# Fitting a minibinder to a USP domain

How can a small helical protein grip a surface where greasy strand side chains lie beside polar backbone groups and acidic loops? Covering hydrocarbon is generally favorable, but burying a polar group costs energy unless it finds a partner. The target posing this problem is a USP domain-containing protein from Guillardia theta. Every structure and every outcome described here is computed rather than measured.

Target sequence: MGINFKIHISSESMGMSNVKQEVDWMIHSPISGDSLEDCLTDYTRTESGLQVGDKHDGTQRTLVESCGEYLLICLKRFSFQQSSKSFTKERRSVAVPHTFNLSTVLEDGRSEAYELIGAIVHIGRGLESGHYVAYSRVDGAWLEMNDEVVKVVQQSELDKTLEEQAYILLYRHAVAQEDSNE

Starting binder, a 73-residue minibinder with three helices: MKKKIKKIAKKVKKFVKKIKDKNLDPSEQNLYKQFYAVLKGTGMDEKEAEKMIKQIKKTIKELKEEAKEEENQ

Predicted complex (target, then binder):
Amino acid sequence: MGINFKIHISSESMGMSNVKQEVDWMIHSPISGDSLEDCLTDYTRTESGLQVGDKHDGTQRTLVESCGEYLLICLKRFSFQQSSKSFTKERRSVAVPHTFNLSTVLEDGRSEAYELIGAIVHIGRGLESGHYVAYSRVDGAWLEMNDEVVKVVQQSELDKTLEEQAYILLYRHAVAQEDSNE
Amino acid sequence: MKKKIKKIAKKVKKFVKKIKDKNLDPSEQNLYKQFYAVLKGTGMDEKEAEKMIKQIKKTIKELKEEAKEEENQ
């Protein structure tokens, strides 16, 4: 299913206040803090001072309206550098929680608990090169899947690896069937 | 527990071999193989996993384009 976004755009000088709706499969999170929660809090901050005509009073804020059973988060580690005309990789460590509440990004602030069930890490220097390793949770244990090699890893080892190298995170809704609010 | 993990590993290896017949960039093919393995390890059904992989391909392509635009101004 996907993620339904609402993008709030305003400018007092132009007398405008608009909401755009977009759909995507992933939250594309900047790496702007030391934990996923910090990054996603920043993802939803009102950006201000945006240029609108000849004024700088524009604002924009992106929030999630709804998300299905599965939540994909992509950490924006790759950027193109004009000086070197190549992609570089953001290597800042981001703590990855095993339980994440989507209230951080939800427009109505409701509590929606999600559990980490999978991850992809990227090892190497650039986007077009390097190697990907996958992880999945099975019965409280974590498997590392490096091509055809599958082994069990300890959670502490996994957490350190994810913190340093996570690229794509997969969460599953902890209580998918029940939400009795109107 | 060890037996369950071996079963999952076998399913993952089989599924990964099935995917590699696509004409994809080697680094992207490896990414999609690994992510497919993650999805199957969580118990997601095959059709849902395939749909999610298609969306991931699209999203990663768009992310690369977005990153270039941000650096260019």

Each mutant is compared with the parent, the best design so far. Edited residues always belong to the binder.

## Mutant 1

Q: Leu31 in helix 2 rests against target Ile120 and Tyr132, Gln55 in helix 3 touches target Trp25, and Glu66 has no steady partner. What follows from Leu31 to Ser, Gln55 to Asn and Glu66 to His?

A: Predicted affinity is far lower, and the parent stays. The binder cannot be placed reliably. Small, polar serine plausibly leaves a hydrophobic patch uncovered, though the other edits may contribute.

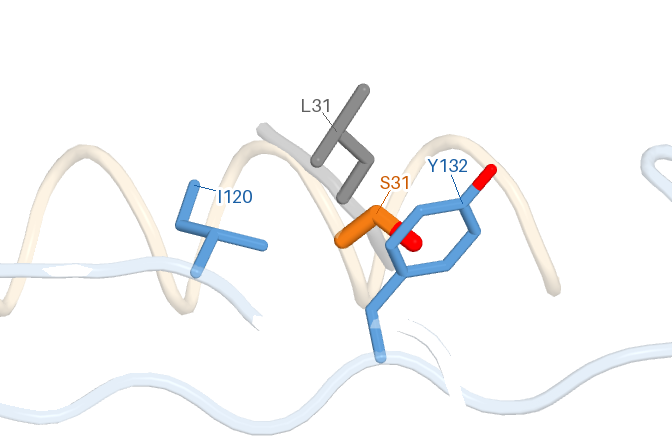
Leu31 to Ser beside target Ile120 and Tyr132, with the old side chain gray, the new one orange and target residues blue. These views use one predicted model apiece and draw its polar contacts as dashes; some don't hold up in repeat predictions, and the text doesn't count them.

## Mutant 2

Q: Gln34 in helix 2 touches target Tyr132 and Ala134, and hydrogen-bonds to target Asp147 and the Ala134 backbone. How does Gln34 to Lys fare alongside Leu31 to Ile and Glu66 to Lys?

A: The set is predicted to be harmful and is dropped. No dependable complex emerges. Lysine cannot accept hydrogen bonds as glutamine does, and isoleucine branches nearer the backbone than leucine, so either could spoil the fit.

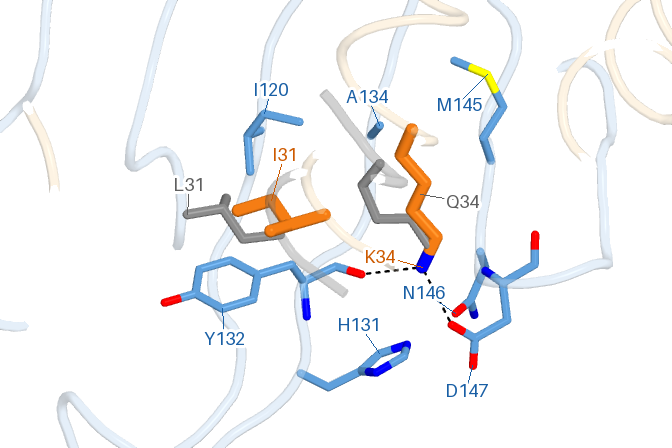
Gln34 to Lys and Leu31 to Ile, near target Ile120, Tyr132, Ala134 and Asp147.

## Mutant 3

Q: Val12 in helix 1 only grazes target Met145. What does Val12 to Leu do?

A: It is predicted to be harmless but no better, so the parent stays. Leucine settles against Met145, yet this extra hydrophobic contact apparently adds little.

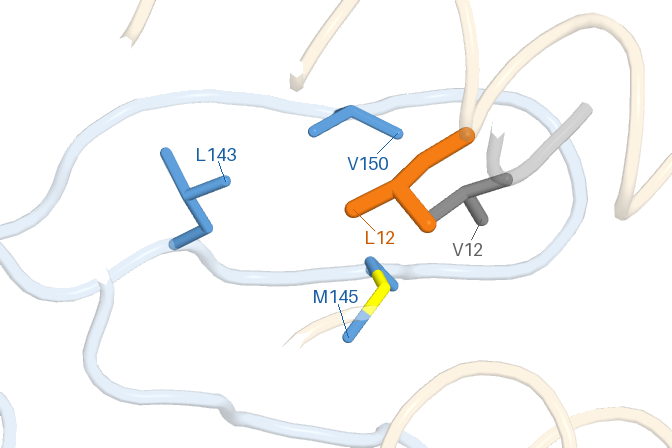
Val12 to Leu, with target Leu143, Met145 and Val150.

## Mutant 4

Q: Phe35 in helix 2 contacts target Leu72, Ile120 and Ile168, while Lys64 in helix 3 forms a salt bridge with target Glu128. What comes of Phe35 to Leu with Lys64 to Trp?

A: Predicted affinity is higher, and this becomes the parent. Leu35 retains the Ile120 contact, while Trp64 lies against target Leu127 and hydrogen-bonds to target Tyr167. Binder Gln34 trades its Asp147 bond for one to the target's Met145 backbone. A slimmer residue 35 may let helix 2 seat better, and tryptophan may offer more than an exposed salt bridge, but their contributions cannot be separated.

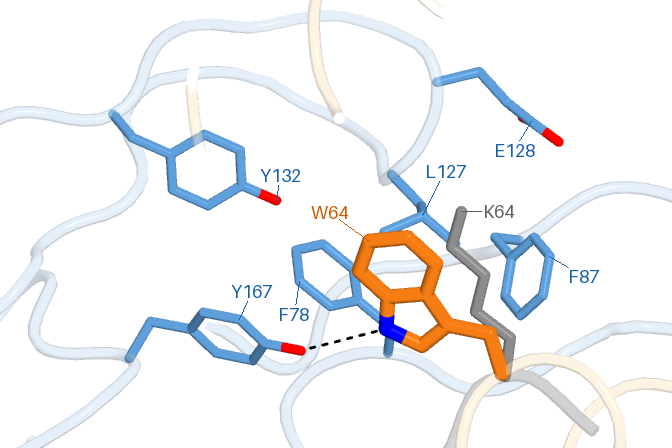
Lys64 to Trp, with target Leu127, Glu128 and Tyr167.

## Mutant 5

Q: Along helix 2, Leu31 covers target Ile120 and Tyr132, Gln34 bonds to the target backbone at Tyr132 and Met145, and Val38 touches target Gly118, Ile120 and Ala134. How do Leu31 to Ile, Gln34 to Leu and Val38 to Leu perform?

A: They are predicted to be very harmful and are discarded. Ile31 only brushes Ile120, Leu34 touches target Ile120, Ser136 and Met145, and Leu38 meets target Leu170. The helix appears to shift, with greasy contacts failing to replace glutamine's hydrogen bonds.

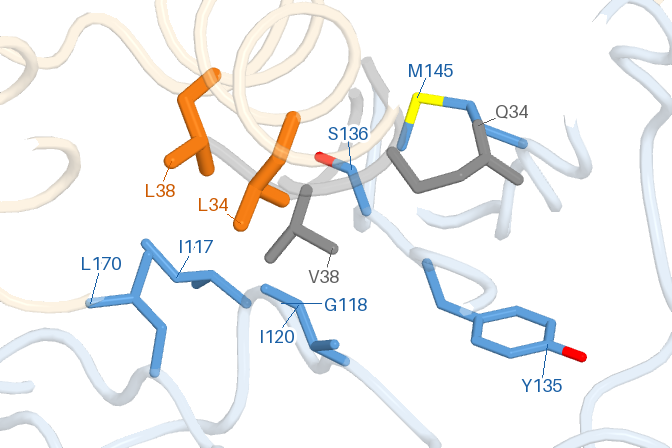
Gln34 to Leu and Val38 to Leu near target Ile120, Ser136, Met145 and Leu170, with the old binder overlaid on the new pose.

## Mutant 6

Q: Loop residue Asp25 skims target Glu128, Leu31 sits on target Ile120 and Tyr132, and loop residue Asn72 has no steady contact. What is the effect of Asp25 to Arg, Leu31 to Asn and Asn72 to Asp?

A: The parent stays, as predicted affinity is much lower. The binder's position becomes uncertain. Arginine could in principle pair with Glu128, but a polar amide on the hydrophobic patch probably costs more.

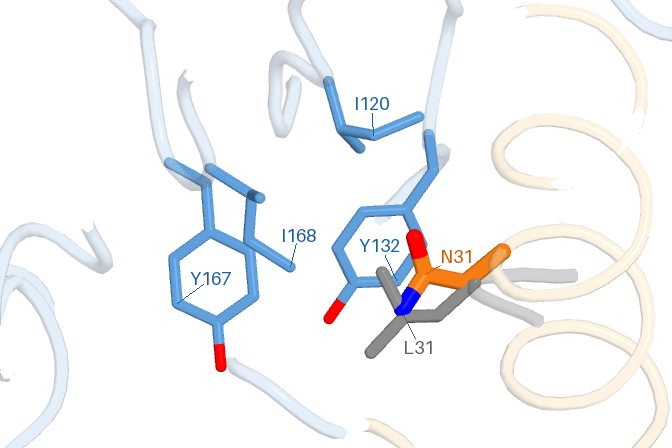
Leu31 to Asn, with target Ile120, Tyr132, Tyr167 and Ile168.

## Mutant 7

Q: Gly41 in helix 2 makes only glancing contact with target Ser136, Arg137 and Val138. What happens with Gly41 to Ile?

A: This edit is predicted to be helpful and is carried forward. Ile41 leans on Ser136, and helix 1 gains contacts with target Leu143, Val150 and Val152, although binder Lys33 loses a salt bridge to target Asp147. Isoleucine probably fills empty space and may also steady the helix, since glycine is so flexible.

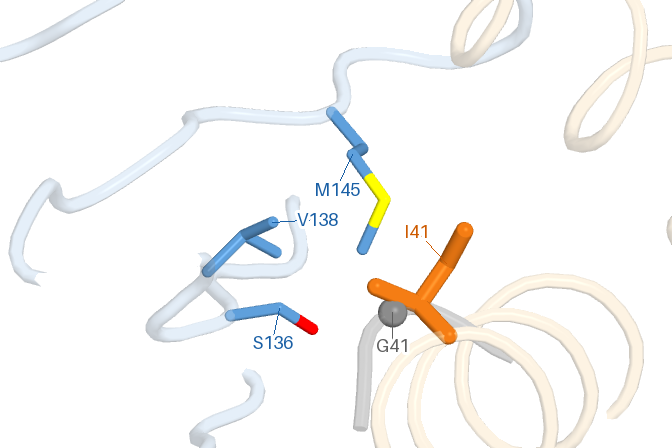
Gly41 to Ile, with target Ser136, Val138 and Met145.

## Mutant 8

Q: Lys4 in helix 1 forms a salt bridge with target Asp139. How does Lys4 to Arg compare?

A: Predicted affinity is about unchanged, and lysine stays. Arginine keeps the bridge and also lies against Asp139, suggesting that either positive side chain serves.

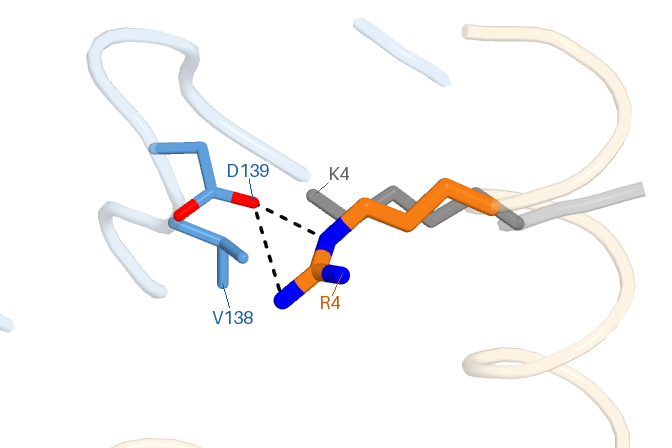
Lys4 to Arg, with target Val138 and Asp139.

## Mutant 9

Q: Ala9 in helix 1 touches target Val150. What results from Ala9 to Tyr?

A: The edit is predicted to be neutral and is not kept. Tyr9 contacts target Asp147 and Glu148 and bonds to the Asp147 backbone. Meanwhile, helix 1 loses its salt bridge to target Asp139 and some hydrophobic contacts, so gains and losses may cancel.

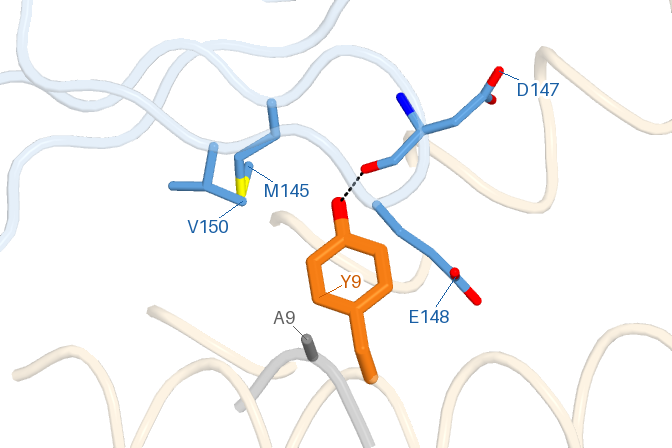
Ala9 to Tyr near target Asp147, Glu148 and Val150, with the old binder overlaid on the new pose.

## Mutant 10

Q: Lys4 pairs with target Asp139, Ile5 touches target Val152, and Leu31 now contacts target Ile120, Tyr132 and Tyr167. What about Lys4 to Arg, Ile5 to Val and Leu31 to His?

A: Predicted affinity is far lower, leaving the parent in place. Arg4 hardly reaches Asp139, Val5 touches target Ala141 and Val152, and His31 keeps only Tyr132. Since Arg4 alone is tolerated, the polar histidine is a likelier cause, though Val5 is not cleared.

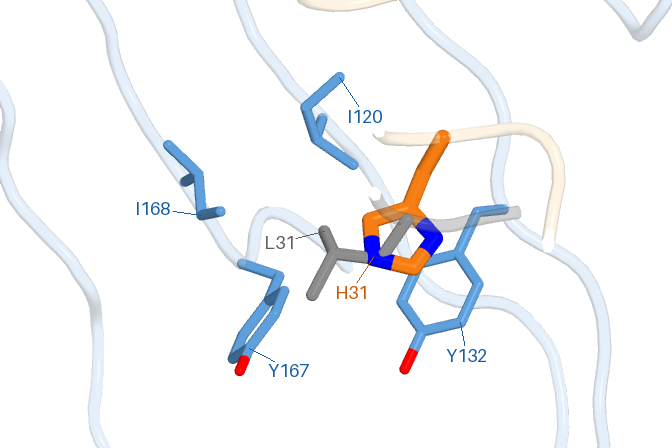
Leu31 to His, with target Ile120, Tyr132, Tyr167 and Ile168.

## Mutant 11

Q: Asp25 now has no steady partner, and Thr59 in helix 3 touches target His28. What do Asp25 to Glu and Thr59 to Gln bring?

A: The pair is predicted to be harmless, without an advantage, and is set aside. Glu25 remains unengaged, while Gln59 touches target Asp24 and hydrogen-bonds to His28. That bond may merely replace bonds to water.

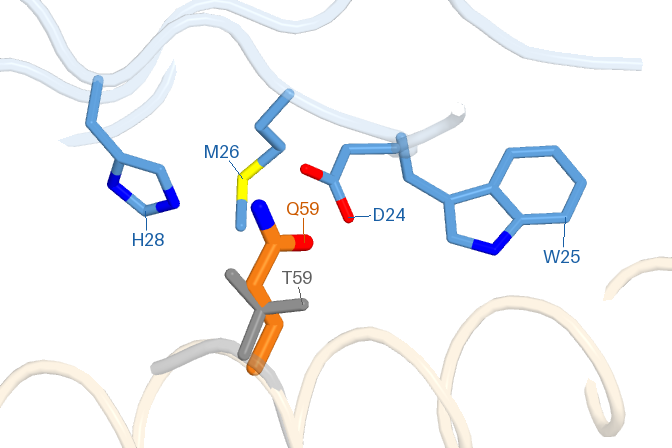
Thr59 to Gln, with target Asp24, Trp25, Met26 and His28.

## Mutant 12

Q: Leu31 contacts target Ile120, Tyr132 and Tyr167, Thr42 in helix 2 touches target Ile117, and Trp64 lies on target Phe87 and Leu127. How do Leu31 to Phe, Thr42 to Ile and Trp64 to Gln fare?

A: Predicted affinity holds roughly level, so the parent stays. Phe31 keeps leucine's partners and adds target Ile168, Ile42 adds target Tyr70 and Leu170, and Gln64 retains Phe87 and Leu127. Position 31 seems to accept a larger hydrophobic group, and Trp64 looks replaceable here, although opposing effects could be hidden.

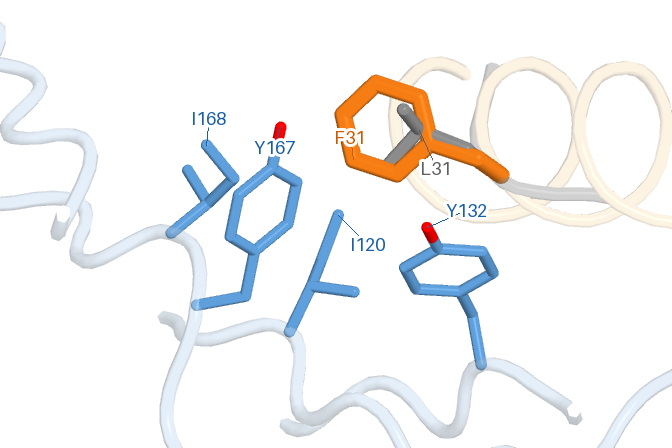
Leu31 to Phe, with target Ile120, Tyr132, Tyr167 and Ile168.

## Mutant 13

Q: Gln34 bonds to the target backbone at Tyr132 and Met145, and Leu35 touches target Ile120. Lys68 in helix 3 lies along target Phe80 and Phe87. What follows from Gln34 to Ile, Leu35 to Phe and Lys68 to Tyr?

A: The combination is predicted to be severely harmful and is dropped. No trustworthy binding arrangement is found. Isoleucine's side chain cannot make glutamine's hydrogen bonds, a plausible cause, though either aromatic edit could add to the damage.

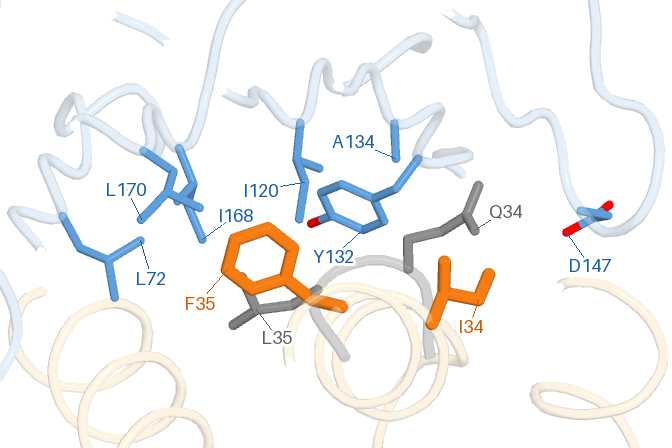
Gln34 to Ile and Leu35 to Phe near target Ile120, Tyr132, Ala134 and Ile168, with the mutant overlaid on the parent's pose.

## Mutant 14

Q: Val12 now touches target Met145 and Val150, Leu63 in helix 3 touches target His28, and Asn72 skims target Ser79, Phe80 and Gln81. What comes of Val12 to Tyr, Leu63 to Val and Asn72 to Ile?

A: Predicted affinity is higher, and all three edits enter the parent. Tyr12 keeps valine's partners, reaches target Asp147 and bonds to its backbone. Val63 contacts target His28 and Lys76, while Ile72 only grazes target Gln82. Tyrosine's ring and hydroxyl may offer a pairing that the earlier Leu12 lacks, but its share of the gain is unknown.

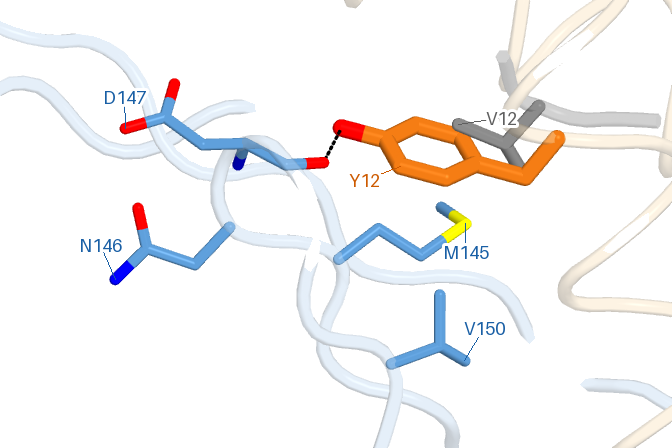
Val12 to Tyr, with target Met145, Asp147 and Val150.

## Mutant 15

Q: Gln34 touches target Tyr132 and Ala134 and bonds to the target backbone at Tyr132 and Met145. What does Gln34 to Ala do by itself?

A: Predicted affinity is far lower, so glutamine stays. Ala34 touches only target Ile120, and the backbone bonds vanish. This isolated edit suggests that the amide anchors helix 2, consistent with the losses in mutants carrying Lys, Leu or Ile here.

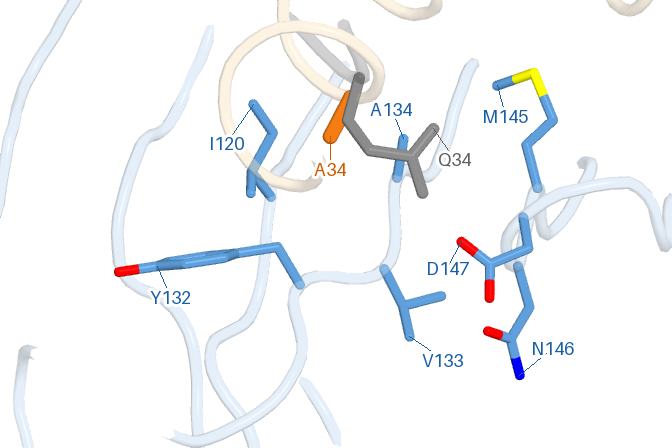
Gln34 to Ala, with target Ile120, Tyr132, Ala134 and Met145.

## Mutant 16

Q: Leu35 contacts target Ile120 and Ile168, Thr42 touches target Ile117, and Trp64 touches target Leu127 and bonds to target Tyr167. What is the effect of Leu35 to Phe, Thr42 to Ser and Trp64 to Lys?

A: These edits are predicted to be very harmful and are not kept. Phe35 adds target Leu72, Ser42 leaves Ile117 and gains a backbone hydrogen bond with target Arg172, and Lys64 touches target Phe87 and Leu127 without the Tyr167 bond. Undoing mutant 4 probably accounts for part of the loss, and removing threonine's methyl group may add to it.

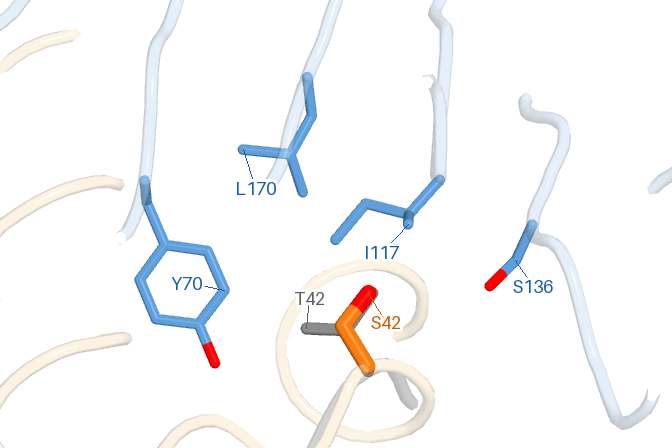
Thr42 to Ser, with target Tyr70, Ile117, Ser136 and Leu170.

## What the target wants

The best design is mutant 14, carrying Tyr12, Leu35, Ile41, Val63, Trp64 and Ile72. Its predicted affinity is far higher than the starting binder's, and its interface is modelled with confidence.

Final sequence: MKKKIKKIAKKYKKFVKKIKDKNLDPSEQNLYKQLYAVLKITGMDEKEAEKMIKQIKKTIKEVWEEAKEEEIQ

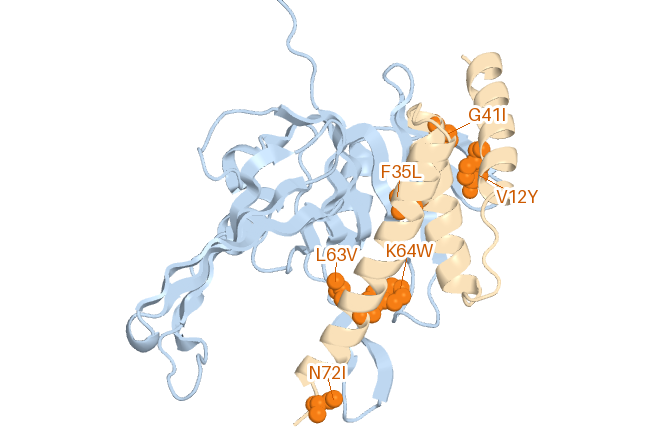
The final complex, with the target pale blue, the binder pale orange and side chains that differ from the start as orange spheres.

The predictions favor a central helix 2 that sets a polar anchor among hydrophobic contacts. Binder Gln34 has the clearest support, bonding to the target backbone at Tyr132 and Met145. Position 31 appears to need Leu or Phe over target Ile120, Tyr132 and Tyr167. Leu35 suits target Ile120 and Ile168, and Ile is preferred to Gly at position 41, which finally rests on target Met145.

On the flanks, the models favor a positive residue 4 beside target Asp139 and hydrophobic residues 5 and 8 over target Val138, Leu143 and Val152. Tyr12 near target Asp147 and Trp64 near target Leu127 and Tyr167 both combine a ring with a hydrogen bond, though each arrives with other edits.

Above all, the predictions argue against replacing Gln34. With less certainty, because these edits never appear alone, they also discourage polar residues or isoleucine at position 31 and a return to Phe35.